How does a small helical protein grip a surface that is part grease and part charge? This site on a DUF2384 domain-containing protein from Chitinophaga mixes nonpolar helix side chains, which are best kept from water, with loops whose backbone and charged groups need either water or a polar partner.

The target sequence is: MNASPVKGKSGKEEREKSFVKKGGGDLLDSFESILGLQTIMFTEKEKIVKRGISKEQLAAIKEVFEFDYNTLSDLLAVTDRTLHLKKGKETFSMIVSDRIMALVELYSYGYAVFGDKDLFHTWMKSPNRALGGRMPLEVIETHPGLLEVRSLIRKVRKGV

The starting minibinder, 93 residues long, is: MKIFSDEERKKKAKKLKKLIENFDEKNYEKNFEELLKLLYELFKSFYKEIGKEPKSDSEYKKYKKILIKAAKKGEFEKLKRLLYIFLYMFGEN

Nothing here has been tested at the bench, so the structures and all effects on binding are computed predictions.

Every residue numbered above 100 belongs to the target, and the rest belong to the binder. The target's helices supply Phe114, Leu119, Trp123 and Val156, which meet the binder's fourth helix. A target loop carrying Pro127, Asn128 and Arg129 faces the second helix and the end of the fourth. Each variant is compared with the parent sequence, the best design up to that point.

Ile85→Met + Met89→Ala is disfavored by the calculation. In the fourth helix, Met85 keeps the contacts with Phe114 and Val156 and adds Leu119 and Trp123. Ala89 retains the backbone hydrogen bond to Arg129 but is too short to reach Trp123. The new methionine may be a poor substitute for the old one, though the two swaps cannot be judged separately.

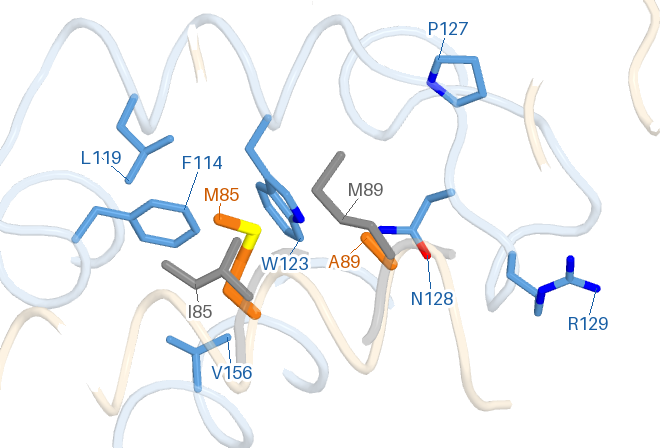
Ile85→Met + Met89→Ala near Phe114, Leu119, Trp123 and Val156, with old side chains in gray, new ones in orange and target residues in blue. These views use one predicted model apiece and draw its polar contacts as dashes; the description keeps to bonds found in a majority of the models.

The calculation strongly disfavors Glu49→Met + Phe90→Arg. In the parent sequence, Glu49 on the second helix forms a salt bridge with Arg129, and the backbone of Phe90 hydrogen-bonds to the same residue. The variant cannot be placed reliably on the target. Removing a negative charge and adding a positive one beside an arginine is a plausible cause.

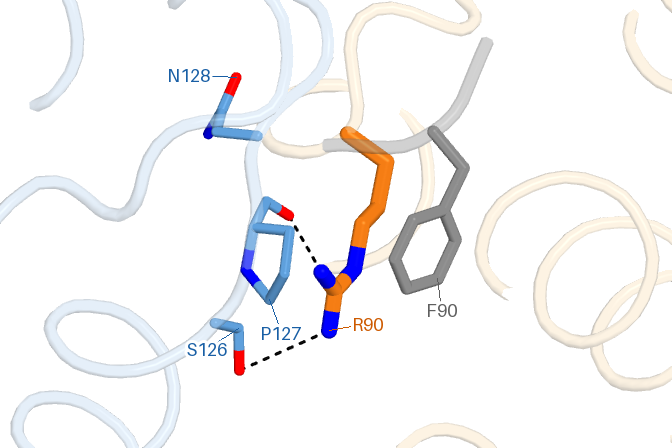
Phe90→Arg, shown with the target's Ser126, Pro127 and Asn128.

Phe90→Asp is also heavily disfavored. Aspartate keeps the backbone bond and adds a salt bridge to Arg129, but elsewhere Arg81 loses its hydrogen bond to the Val113 backbone. A new ion pair apparently cannot make up for the ring, which may help hold the binder's own helices in place.

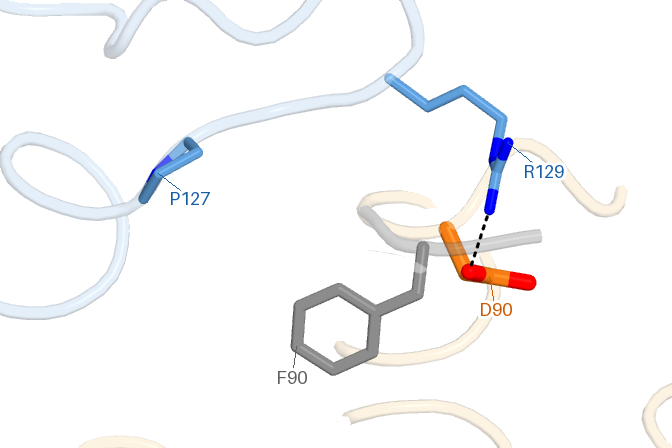
Phe90→Asp with the target's Pro127 and Arg129.

With Asn93→Tyr, the calculation shows no real preference, and the parent sequence stays. This residue ends the binder chain, where tyrosine rests against Arg129 as asparagine did and also reaches Ala130. Extra contact from a potentially mobile tail may be worth little.

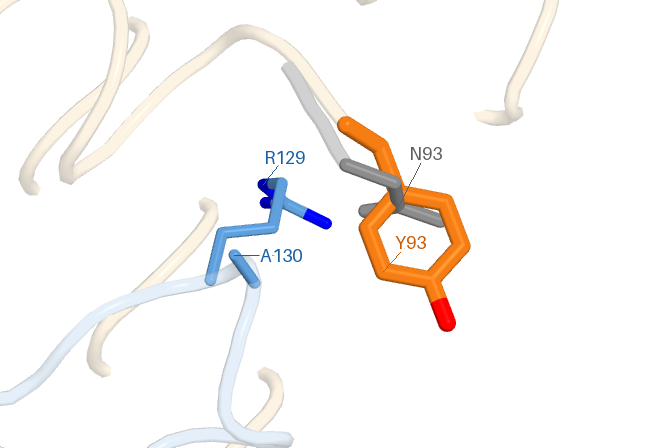
Asn93→Tyr beside the target's Arg129 and Ala130.

Tyr47→Ile + Met89→Ser comes out disfavored. Tyr47, on the second helix, lies against Pro127, which isoleucine only grazes. Ser89 trades methionine's nonpolar contact with Trp123 for a hydrogen bond. Both swaps reduce the cover over a target ring, so either could be responsible.

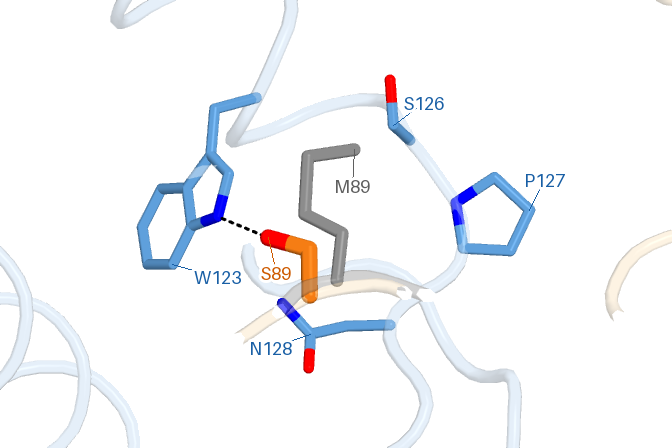
Met89→Ser with the target's Trp123, Ser126, Pro127 and Asn128.

The calculation disfavors Ile50→Glu. Isoleucine sits against Pro127 from the second helix, whereas glutamate lies by Gly133 and the binder's Lys52 meets the proline instead. A proline ring offers nothing to pair with a carboxylate, so the lost hydrophobic contact is the likely cost.

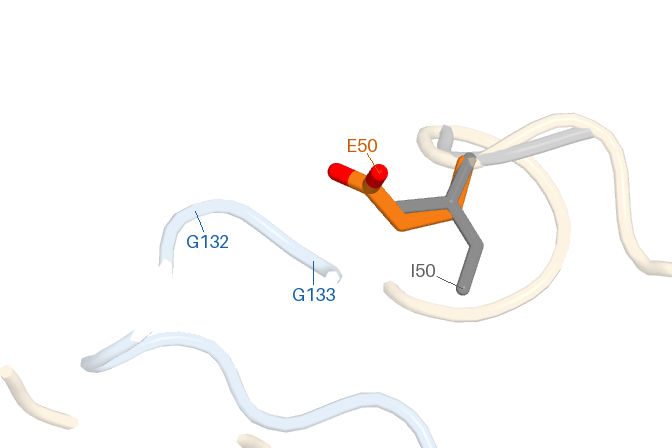
Ile50→Glu near the target's Gly132 and Gly133, with the old binder overlaid on the new pose.

Met89→Asp + Gly91→Gln is strongly disfavored. Asp89 hydrogen-bonds to Trp123 and Asn128, but gives up both the nonpolar contact with the tryptophan and the backbone bond to Arg129. Its neighbor in the fourth helix, Gln91, loses glycine's faint touch on Arg129. Taking a charge out of water is expensive, which may explain part of the drop.

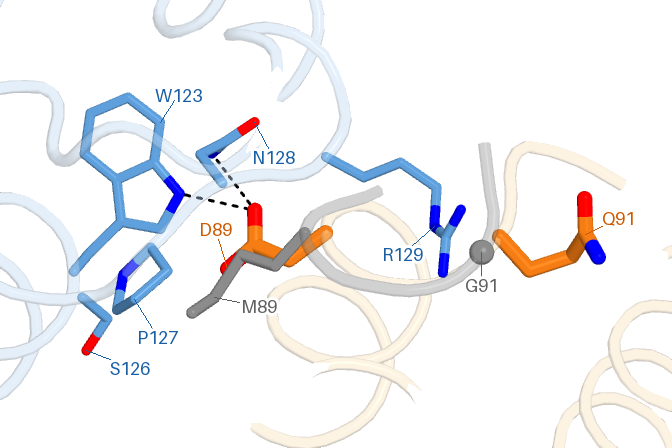
Met89→Asp + Gly91→Gln with the target's Trp123, Asn128 and Arg129.

For Arg81→Ile + Phe90→Ile, the calculation is again sharply unfavorable. Isoleucine at 81 cannot make arginine's hydrogen bond to the Val113 backbone and only brushes Leu119. Ile90 keeps its backbone bond to Arg129, yet the whole binder shifts on the target. These swaps lie at separate points along the fourth helix, and either might unsettle it.

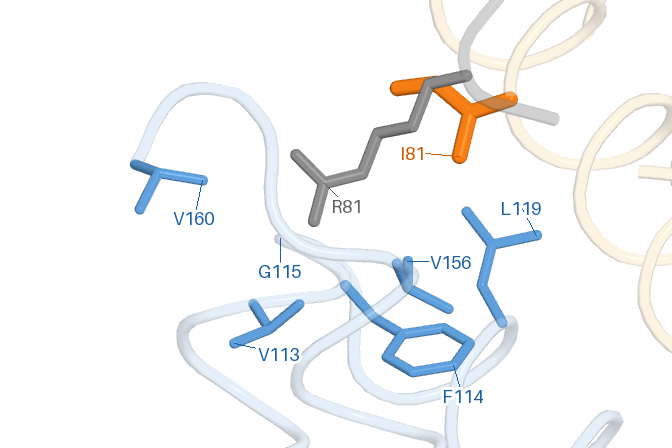
Arg81→Ile with the target's Val113, Phe114 and Leu119.

Tyr47→Arg + Lys52→Ile is disfavored by the calculation. Arg47 still lies against Pro127, and loop residue 52 skims that proline before and after, so the contacts explain little. Aromatic rings often stack well on proline, and arginine may be a poorer partner.

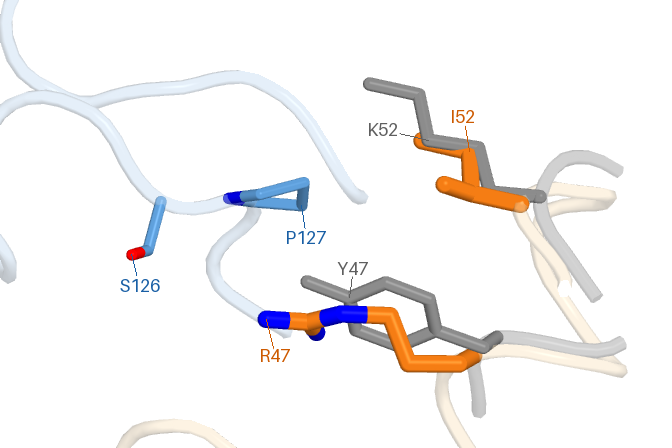
Tyr47→Arg + Lys52→Ile beside the target's Ser126 and Pro127.

Asn93→Glu is neither favored nor disfavored, and is not kept. Glutamate makes only glancing contact with Arg129, Ala130 and Lys155, forming no salt bridge despite the two positive neighbors. The chain end again seems tolerant.

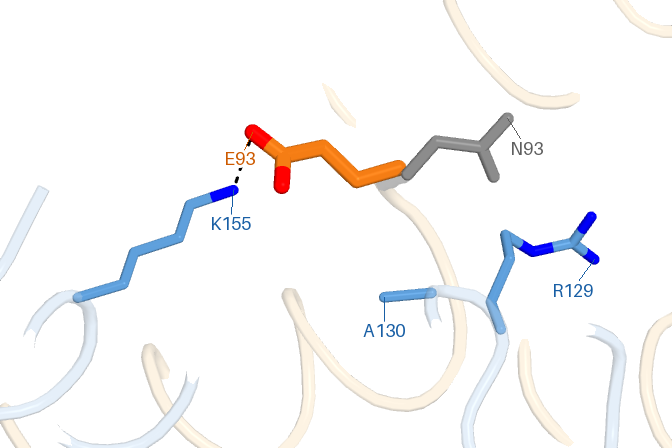
Asn93→Glu near the target's Arg129, Ala130 and Lys155.

The calculation goes against Phe90→Gln. The backbone bond to Arg129 survives, but Arg9 and Asn93 no longer rest against that arginine. Since a neutral replacement also suffers, charge alone cannot explain this position, and a supporting role for the phenyl ring looks more likely.

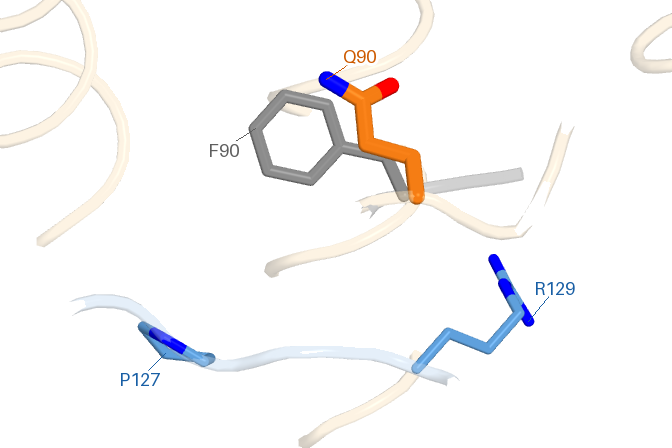
Phe90→Gln with the target's Pro127 and Arg129.

Phe46→Leu is favored by the calculation and becomes the new parent sequence. From the second helix, phenylalanine touches Pro127, Asn128, Arg129 and Gly133, while leucine here keeps just Pro127 and Arg129. Tyr63, on the third helix, now nestles against Ser126, its hydrogen-bond partner. A smaller hydrophobic side chain may let the target loop seat more comfortably.

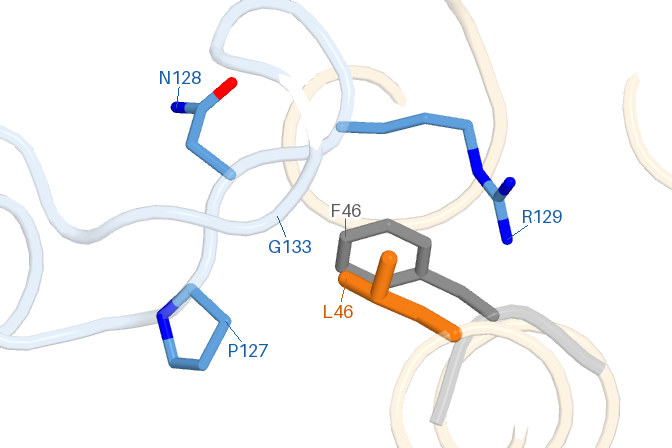
Phe46→Leu with the target's Pro127, Asn128, Arg129 and Gly133.

On this Leu46 background, Lys78→His + Glu92→Pro makes no clear difference and is set aside. His78, in the fourth helix, loses lysine's salt bridge to Asp116, while Pro92 in the tail stays at the fringe of Arg129. The salt bridge seems dispensable, although new contacts, including Arg81 against Phe114, could mask its loss.

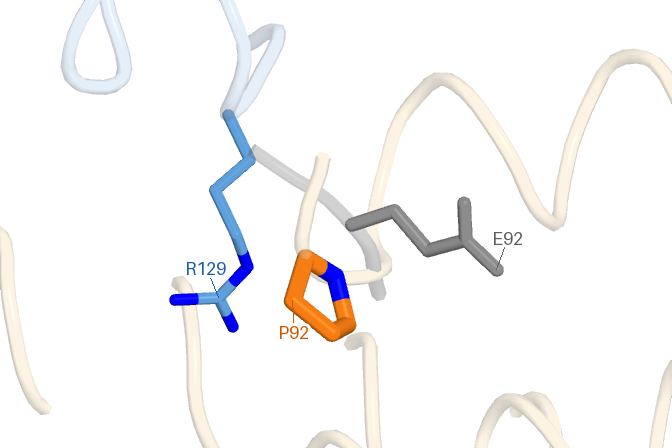
Glu92→Pro near the target's Arg129.

The calculation is similarly indifferent to Ser45→Gln, so serine stays. Both polar side chains only graze Arg129 from the second helix, and the extra length finds no new partner.

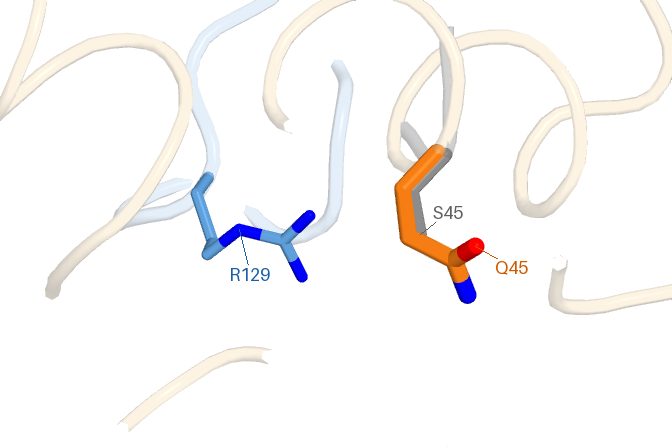
Ser45→Gln near the target's Arg129.

Arg9→Tyr is disfavored by a wide margin. Arg9, on the first helix, lies against Arg129 despite their like charges. Tyrosine keeps the contact without the repulsion, and Asp6 gains a salt bridge to Arg129. However, Phe90 loses its backbone bond to that residue and Phe86 leaves Leu119, suggesting that the local relief comes at the expense of the fourth helix's fit.

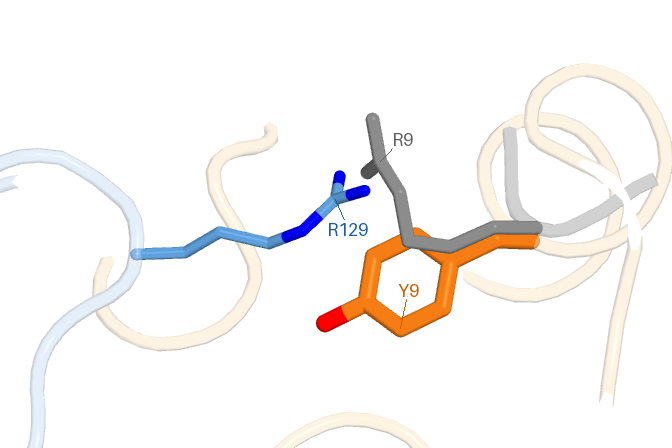
Arg9→Tyr beside the target's Arg129.

Leu36→Ala + Glu77→Lys is strongly disfavored. Neither position, in the second and fourth helices respectively, holds a lasting contact with the target before or after, so the interface offers no direct explanation. Shortening the leucine or reversing the charge could disturb the binder's own fold.

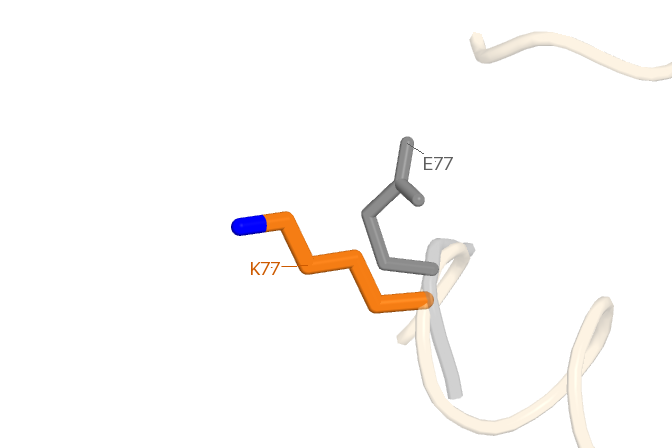
Glu77→Lys, with the old binder overlaid on the new pose and no target residue near enough to draw.

The calculation favors Glu21→Asp + Ile66→Phe, and both swaps are carried forward. Residue 21, in the first helix, has no regular target contact in either form. On the third helix, Ile66 hardly reaches Thr122, whereas phenylalanine spreads across Asp118, Leu119 and Thr122. Covering this helix face is the likelier source of the gain, though neither swap is tried alone.

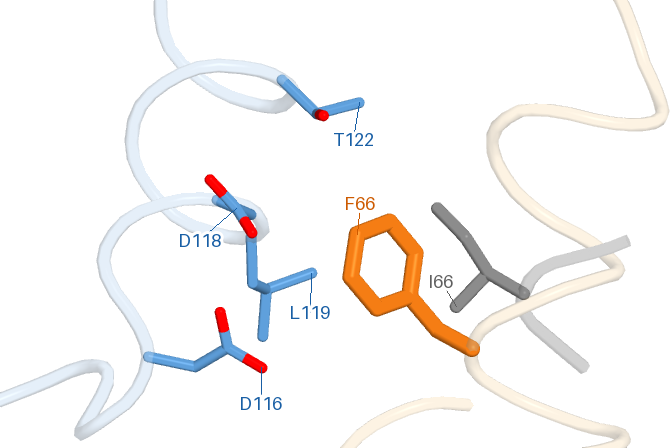
Ile66→Phe with the target's Asp116, Asp118, Leu119 and Thr122.

The best design overall combines Glu21→Asp + Phe46→Leu + Ile66→Phe. The calculation strongly favors it over the starting design, and its interface is predicted with confidence.

Its sequence is: MKIFSDEERKKKAKKLKKLIDNFDEKNYEKNFEELLKLLYELFKSLYKEIGKEPKSDSEYKKYKKFLIKAAKKGEFEKLKRLLYIFLYMFGEN

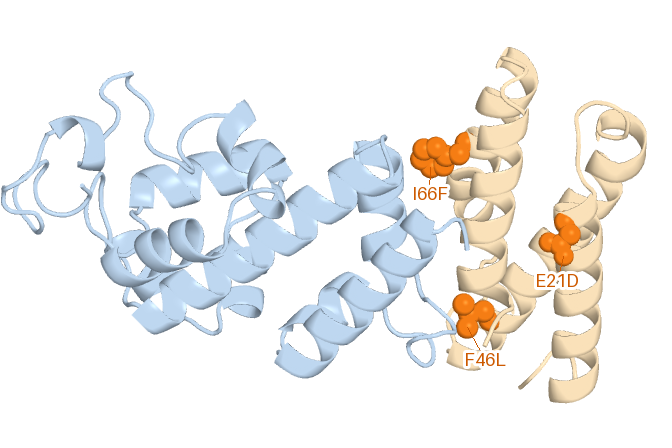
The final complex, with the target in pale blue, the binder in pale orange and side chains that differ from the start as orange spheres.

On the target's helices, the predictions favor broad nonpolar cover: Phe66, Leu82 and Phe86 around Leu119, Ile85 against Phe114 and Val156, and Met89 on Trp123. Tyr84 and Tyr88 extend that cover to Val160. Around Pro127, they favor leucine over phenylalanine at 46, alongside an aromatic Tyr47 and a hydrophobic Ile50.

The favored design also keeps a set of polar anchors. Arg81 bonds to the Val113 backbone and Tyr63 to Ser126, while Arg129 is held by Glu49 and the backbones of residues 89 and 90, with Arg9 alongside. Positions 45 and 93 tolerate the swaps tried.

The predictions argue against replacing Phe90, putting glutamate at 50 or putting tyrosine at 9. Small or polar residues at 89 also look risky, though they only appear in paired swaps. Above all, the calculation tends to favor well-fitted hydrophobic side chains and intact backbone hydrogen bonds over extra charge pairs with Arg129.